# Reshaping a nanobody against a putative nitrite reductase small subunit

The target, a putative nitrite reductase small subunit from Sarcocystidae, possibly one domain of it: METQIDSEGRVWYAAYSVEEVQRRPRRMVIDEQPVALWIWKNTPFAVDANCYHAGGALEQAVDIEEVSGQACIRCPLHRYVISIETGESFYQPVEFEKCPQTGKMVPVPLPWKSKGVKQRPHLAKVEGQRVWISLVPRKQPVASDKYAVATLNRE

The starting nanobody: QVQLVESGGGLVQAGGSLRLSCAASGSTFGINNRGWYRQAPGKQRELVAVILSNGKTFYADSVEGRSTISSDNAKNTVYLQLSSLKPEDTAVYYCNANLASLGSRGKSAAYWGQGTQVTVSS

The predicted pose of the binder on its target:
């Protein structure tokens, strides 16, 4: 696999071209670790490809939406909201209020909250019309680590 | 904070060998890549070798086959064995370490030692 080492000692692995990632999110395996790639507003992003909750394939999430100022995707299995920028998982709590016209309890959405980093983010850059990835090592535990295998049996 | 201390430099004749050491201390838990760079007078700092936390190594073309990077993770120390030394290898050798950080949002946390001089005489 093609590599570069930058002036600060980070190892960068050559990934897909910018054009390929712009057409759809991509999945690749680097050092037996599956990662998923997106480009949003000309910026590349990479996280662990298998969702922290149940291992869903995050590269299948083609729609990016802004949540709490961050580019986020929804996991295809259980719709968990994951920032591709930070790896944070977000949720939107509700409270129930009585509708004065009907007497029914209706959910009213509250502001988005973060569960913290659940999906390990990796570094990504564009150089020479190509995306490059630098892996974040798994010394500090992140919930997605348990699904960070090249072949995953989902149940 | 991480502190890095190089040792093992000195004067050596062409064709000789040296072993450089770099001890890391302080908050070392998140250290990812360890590496050696060198800077000759009037030149830019250049890569010599890098070792990842999983033991994978990378070498600059100029030293491939003549250098070996290794680590002792229990001592937080990396080594660079230089052999078949040439006058062109004369430089200050610096070690570095990169920390893995989940919260930095792309900010680099690289630490550098103060350097050790290697001089290769003909």
């Amino acid at each position: 696999m093609e590599t570069q080492i930058d002036s600060e000692g980070r190892v960068w692995y050559a990934a897909y071209s910018v054009e390929e990632v712009q057409r759809r999110p991509r999945r690749m395996v680097i050092d037996e670790q599956p990662v998923a790639l997106w480009i949003w507003k000309n910026t590349p992003f990479a996280v662990d490809a298998n969702c922290y909750h149940a291992g869903g394939a995050l590269e299948q999430a083609v729609d990016i939406e802004e949540v709490s100022g961050q580019a986020c995707i929804r996991c295809p299995l259980h719709r968990y909201v994951i920032s591709i920028e930070t790896g944070e998982s977000f949720y939107q709590p509700v409270e129930f209020e009585k509708c004065p016209q009907t007497g029914k309890m209706v959910p009213v959405p509250l502001p988005w909250k973060s569960k913290g980093v659940k999906q390990r983010p990796h570094l990504a850059k564009v150089e020479g019309q190509r995306v490059w990835i630098s892996l974040v090592p798994r010394k500090q535990p992140v919930a997605s680590d348990k699904y960070a295998v090249a072949t995953l049996n989902r149940e | 904070q991480v502190q890095l201390v190089e040792s093992g430099g000195g004067l050596v004749q062409a064709g000789g060998s040296l072993r450089l050491s770099c001890a890391a201390s302080g908050s070392t838990f998140g250290i990812n890549n360890r590496g050696w760079y060198r800077q000759a007078p009037g030149k830019q700092r250049e890569l010599v070798a890098v070792i990842l936390s999983n033991g994978k190594t990378f070498y600059a073309d100029s030293v491939e086959g003549r250098s070996t990077i290794s680590s002792d993770n229990a001592k937080n120390t990396v080594y660079l064995q230089l052999s078949s030394l040439k006058p062109e290898d004369t430089a200050v050798y610096y070690c570095n370490a990169n920390l893995a950080s989940l919260g930095s949002r792309g900010k680099s946390a690289a630490y550098w030692g103060q350097g050790t001089q290697v001089t290769v005489s003909s």

The site under study combines the target's N-terminal strands and loop, T3 to Y13, with a C-terminal stretch, V117 to V142. Positions are counted sequentially, without antibody numbering.

All structures and outcomes here are computed, and none has been checked by experiment. Each variant is compared with the baseline, the best design so far. Initially that is the starting nanobody, which has no reliable placement on the target.

## F to L at position 58, S to G at position 101

Think of these replacements as a predicted downgrade to binding. They remove an aromatic ring from CDR2 and a hydroxyl from CDR3. The variant cannot be placed reliably either, so contacts offer no explanation.

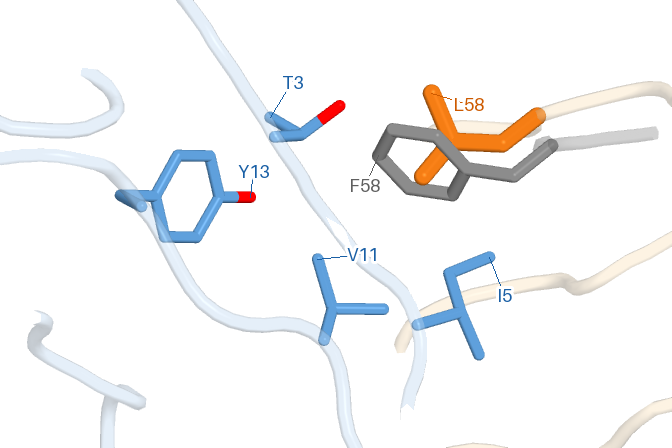
F to L at position 58 with target T3, I5, V11 and Y13, showing the old side chain in gray, the new in orange and the target's residues in blue. Each close-up shows one of several predicted models, with close polar atoms joined by dashes; a bond that most other predictions lack is treated as absent in the text.

## S to D at position 101, L to S at position 102

My guess from the modelling is that this pair weakens binding. CDR3 gains a negative charge and loses a hydrophobic side chain, and its placement remains uncertain.

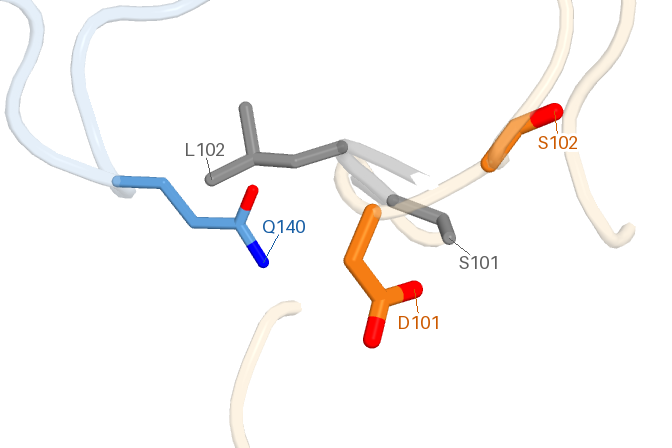
S to D at position 101 and L to S at position 102 with target Q140, the old binder overlaid on the new pose.

## L to T at position 102, S to R at position 108

Our model suggests that these CDR3 replacements hinder recognition of the target. Position 102 becomes smaller and more polar, and 108 becomes positive, but there are no dependable contacts to interpret.

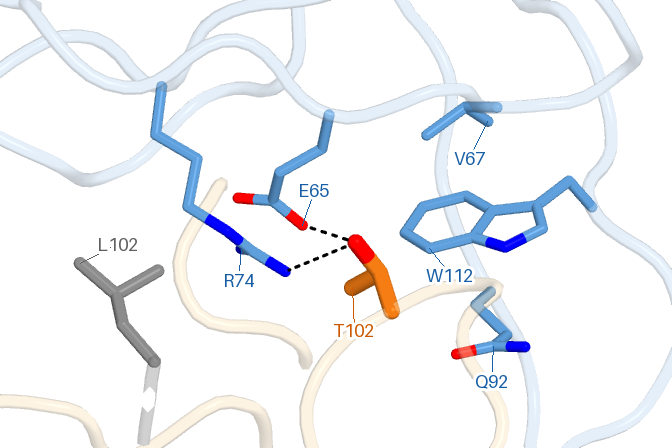
L to T at position 102 with target E65, V67, R74, Q92 and W112, the old binder overlaid on the new pose.

## N to S at position 32, N to H at position 98

This variant is expected to bind less avidly than the baseline. Exchanging these amides in CDR1 and CDR3 for other polar groups leaves the pose unresolved.

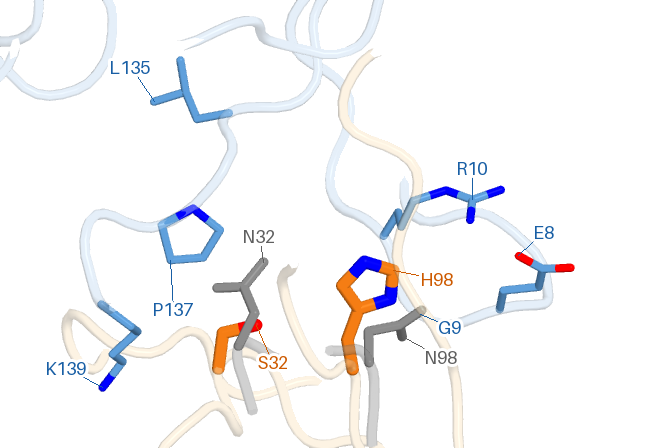
N to S at position 32 and N to H at position 98 with target E8, G9, R10, L135, P137 and K139.

## N to E at position 32, S to D at position 108

Count this pair as a predicted downgrade to binding. CDR1 and CDR3 each gain an acid, with no trustworthy pose to reveal their partners.

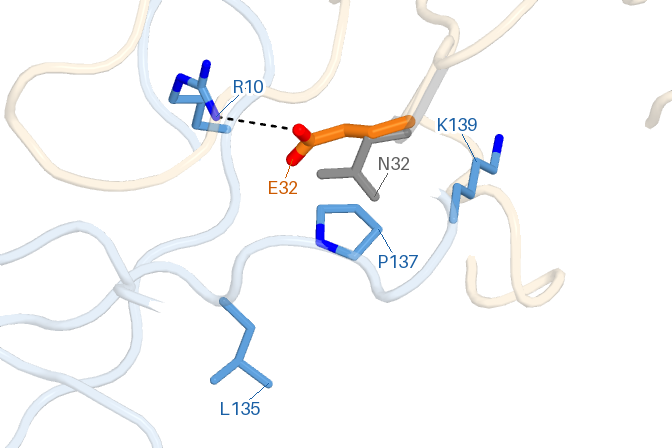
N to E at position 32 with target R10, L135, P137 and K139.

## S to D at position 101, R to E at position 105

My computed guess is that these replacements weaken binding. CDR3 becomes much more negative, and the nanobody still finds no definite position. None of the replacements so far is kept.

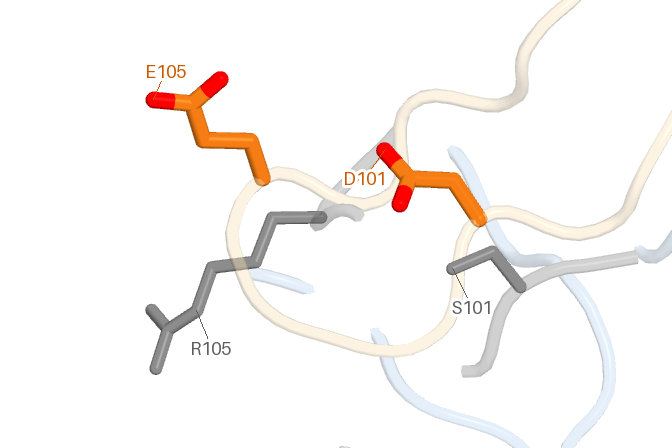
S to D at position 101 and R to E at position 105, the old binder overlaid on the new pose, with no target residue near enough to draw.

## G to E at position 30, L to P at position 102

Our model suggests that this pair leaves recognition about the same. It does yield a definite pose: E30 in CDR1 hydrogen-bonds to target Q140, while P102 in CDR3 rests against target V136, Q140 and V142. These contacts bring no clear advantage, so the baseline stays.

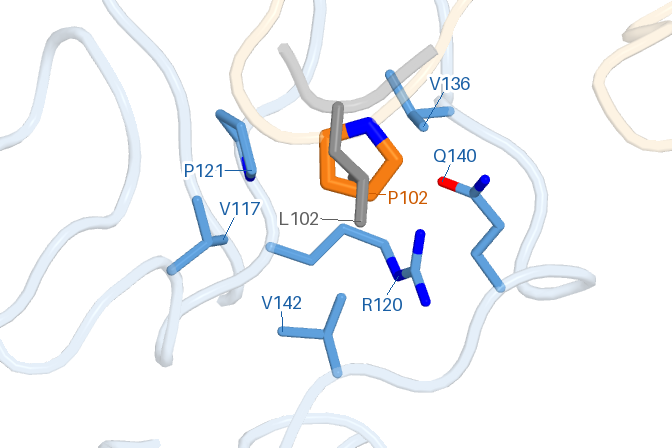
L to P at position 102 with target V117, R120, P121, V136, Q140 and V142.

## I to F at position 31, L to Y at position 102

With these replacements, the nanobody is predicted to bind less avidly than the baseline. The aromatic rings added to CDR1 and CDR3 produce no settled pose, leaving the cause open.

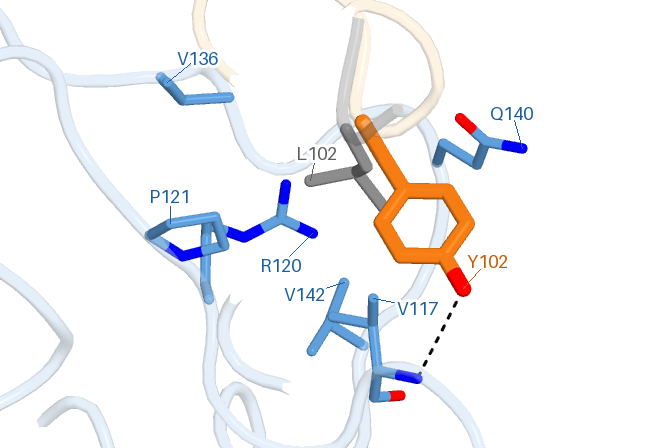
L to Y at position 102 with target V117, R120, P121, V136, Q140 and V142.

## G to S at position 30, G to L at position 106

Think of this pair as a large predicted upgrade to binding. The nanobody now has a defined pose, with L106 in CDR3 nestled against target P121, H122, L123 and V136. S30 in CDR1 only grazes target Q140.

Glycine has no side chain to cover this largely nonpolar patch, so leucine plausibly supplies an anchor, although it is not tested alone. This variant becomes the baseline.

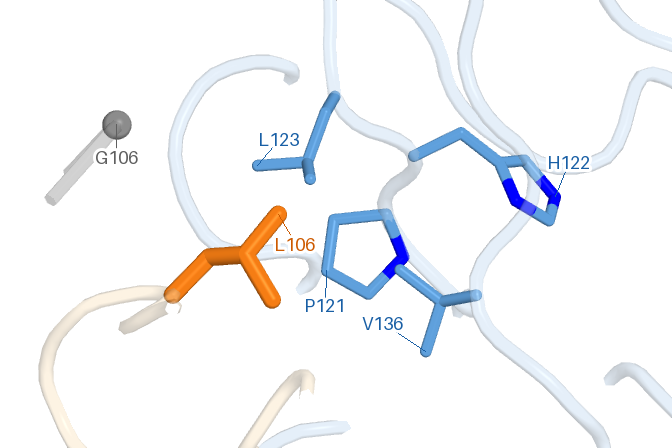
G to L at position 106 with target P121, H122, L123 and V136, the old binder overlaid on the new pose.

## S to T at position 53, L to I at position 102

My guess from the modelling is that this pair strengthens binding. In CDR2, S53 only brushes target P137 and K139, whereas T53, with its extra methyl group, sits against P137.

In CDR3, L102 lies against target P121 and Q140. I102 reaches V117, R120, P121 and V136, and its backbone hydrogen-bonds to Q140. Branching closer to the backbone may suit this surface. Either replacement could contribute, and both are kept.

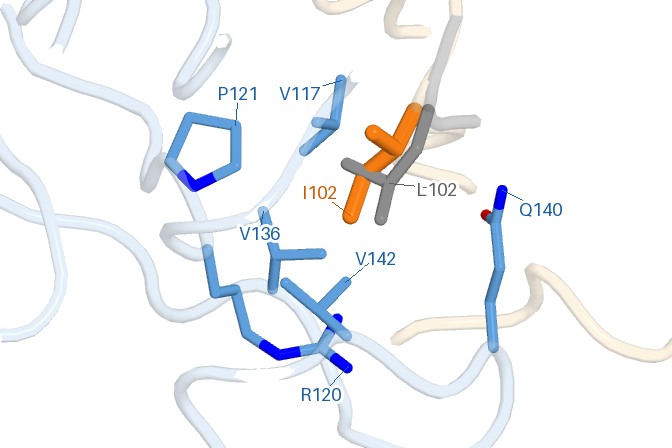
L to I at position 102 with target V117, R120, P121, V136, Q140 and V142.

## N to V at position 98, A to V at position 100

Our model suggests that these CDR3 replacements enhance recognition. N98 hydrogen-bonds to the backbone of target G9 and leans on R10; V98 gives up the bond and lies against both. V100 keeps alanine's contact with target V136, using a larger side chain.

Binder S108 gains a hydrogen bond to target R10. Meanwhile, binder Y37 loses contact with G9, and the backbones of binder L99 and I102 lose their bonds to R10 and Q140. Closer nonpolar fit may outweigh those losses. Both valines join the baseline.

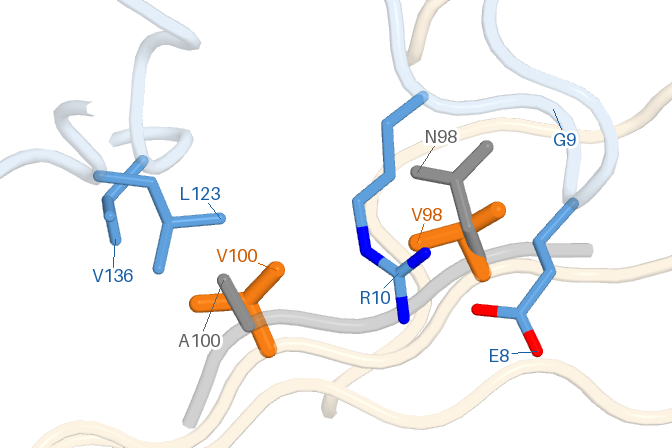
N to V at position 98 and A to V at position 100 with target E8, G9, R10, L123 and V136.

## S to H at position 30, R to M at position 34

This variant is expected to bind more avidly than the baseline. Neither old CDR1 residue makes steady contact; H30 only skims target Q140, and M34 stays clear.

Elsewhere, the backbone of binder F29 gains a hydrogen bond to target K139, and binder K56 gains one to Y13, while binder N32 loses its bond to the L135 backbone. The benefit may therefore be indirect. Both replacements carry forward.

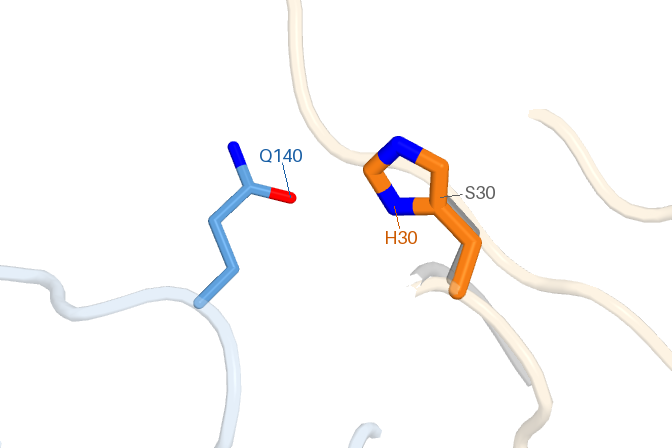
S to H at position 30 with target Q140.

## H to R at position 30, L to A at position 99

Think of this pair as roughly neutral for predicted binding. R30 grazes target Q140 as histidine does, and CDR3 position 99 makes no steady contact either way.

Binder N32 regains its bond to target L135 and binder T53 meets P137, but binder F29 lets go of K139 and binder K56 loses its bond to Y13. These shifts may cancel, and the baseline stands.

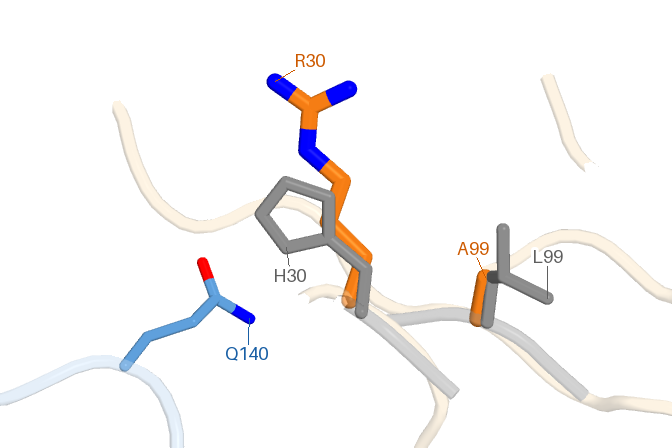
H to R at position 30 with target Q140.

## N to L at position 32, V to E at position 98

My computed guess is that this pair greatly weakens binding. In CDR1, L32 touches target P137 just as asparagine does. In CDR3, E98 forms a salt bridge with target R10 but loses valine's contact with G9, and binder S108 parts from L123.

The salt bridge may not repay the cost of stripping water from an acid, though L32 could share the blame. Neither is kept.

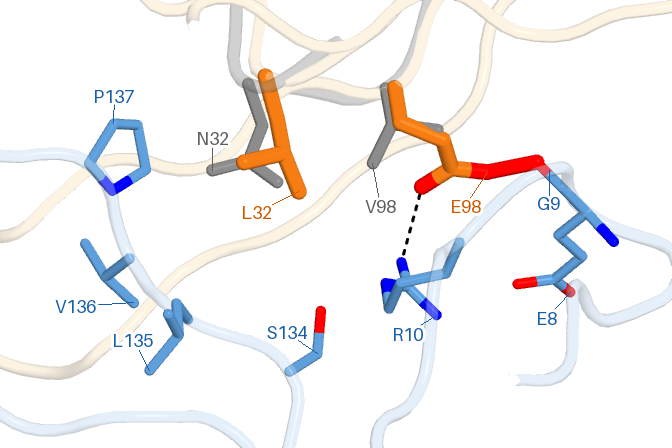
N to L at position 32 and V to E at position 98 with target E8, G9, R10, S134, L135, V136 and P137.

## F to K at position 29, N to R at position 96

Our model suggests that these replacements severely hinder recognition. In CDR1, F29 lies against target K139 and Q140, its backbone bonded to K139. K29 hardly reaches either, and puts a positive charge near the target's lysine.

In CDR3, N96 hydrogen-bonds to the backbone of target E8. R96 bonds to the S7 and E8 backbones and presses on E8 and G9. However, binder K56, V98 and S108 lose their contacts with target Y13, R10 and L123, respectively. The baseline stays.

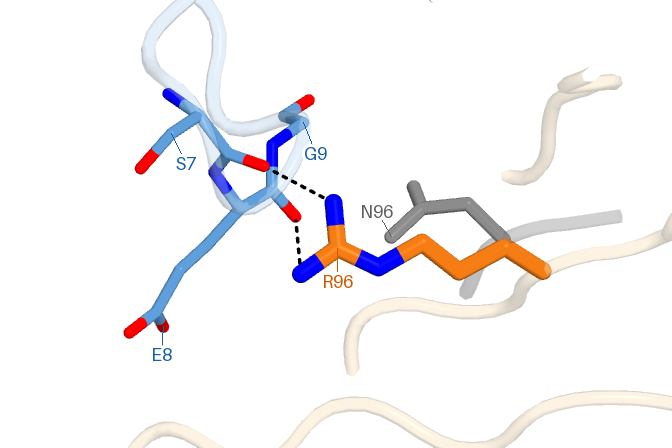
N to R at position 96 with target S7, E8 and G9.

## N to R at position 96, G to A at position 103

With these CDR3 replacements, the nanobody is predicted to bind far less avidly than the baseline. R96 rests on target G9 without asparagine's bond to E8. G103 brushes target T86 and V117, while A103 makes no steady contact.

Binder F29 loses its bond to target K139, and binder V98 and S108 again separate from R10 and L123. The repeated losses suggest that arginine is too long here, although it is never tested alone. Neither replacement is kept.

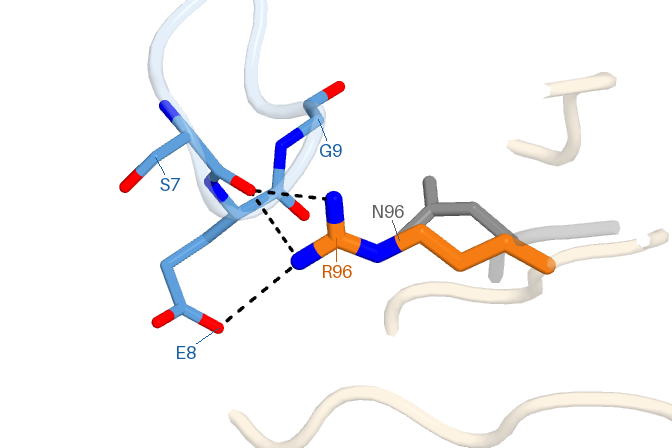
N to R at position 96 with target S7, E8 and G9.

## The resulting design

The best design carries H30, M34, T53, V98, V100, I102 and L106. It has a confident modelled interface and is predicted to bind far better than the starting nanobody.

Its sequence: QVQLVESGGGLVQAGGSLRLSCAASGSTFHINNMGWYRQAPGKQRELVAVILTNGKTFYADSVEGRSTISSDNAKNTVYLQLSSLKPEDTAVYYCNAVLVSIGSRLKSAAYWGQGTQVTVSS

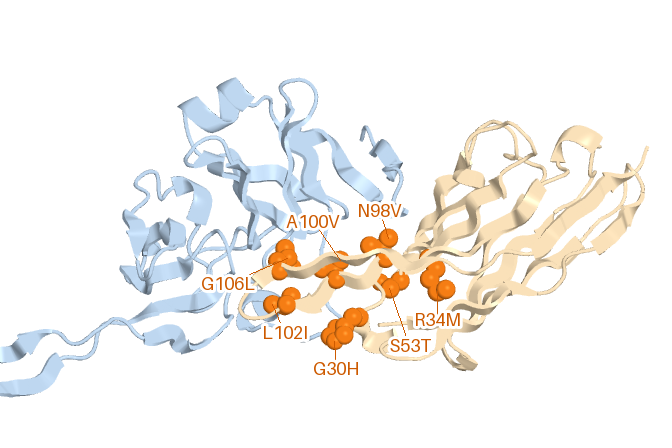
The final complex, with the target in pale blue, the binder in pale orange and side chains that differ from the start as orange spheres.

## What this target wants

The predictions favor aliphatic side chains in CDR3: L106 against target P121, H122, L123 and V136, I102 against V117, R120, P121 and V136, and V100 against V136. The target's E8 to R10 turn appears to suit compact partners, with binder V98 providing nonpolar contact and N33, N96 and S108 providing hydrogen bonds.

Around this core, the modelled binder covers target T3, I5 and V11 with hydrophobic L47, V50, L52 and F58. Binder F29 lies along target K139 and Q140, while positively charged binder K56 pairs with target D31 and hydrogen-bonds to Y13.

With the caution that every replacement comes paired, the predictions argue against arginine at binder position 96, glutamate at 98 and lysine at 29. They favor preserving close fit across the site, since a new salt bridge or hydrogen bond can accompany a much poorer design.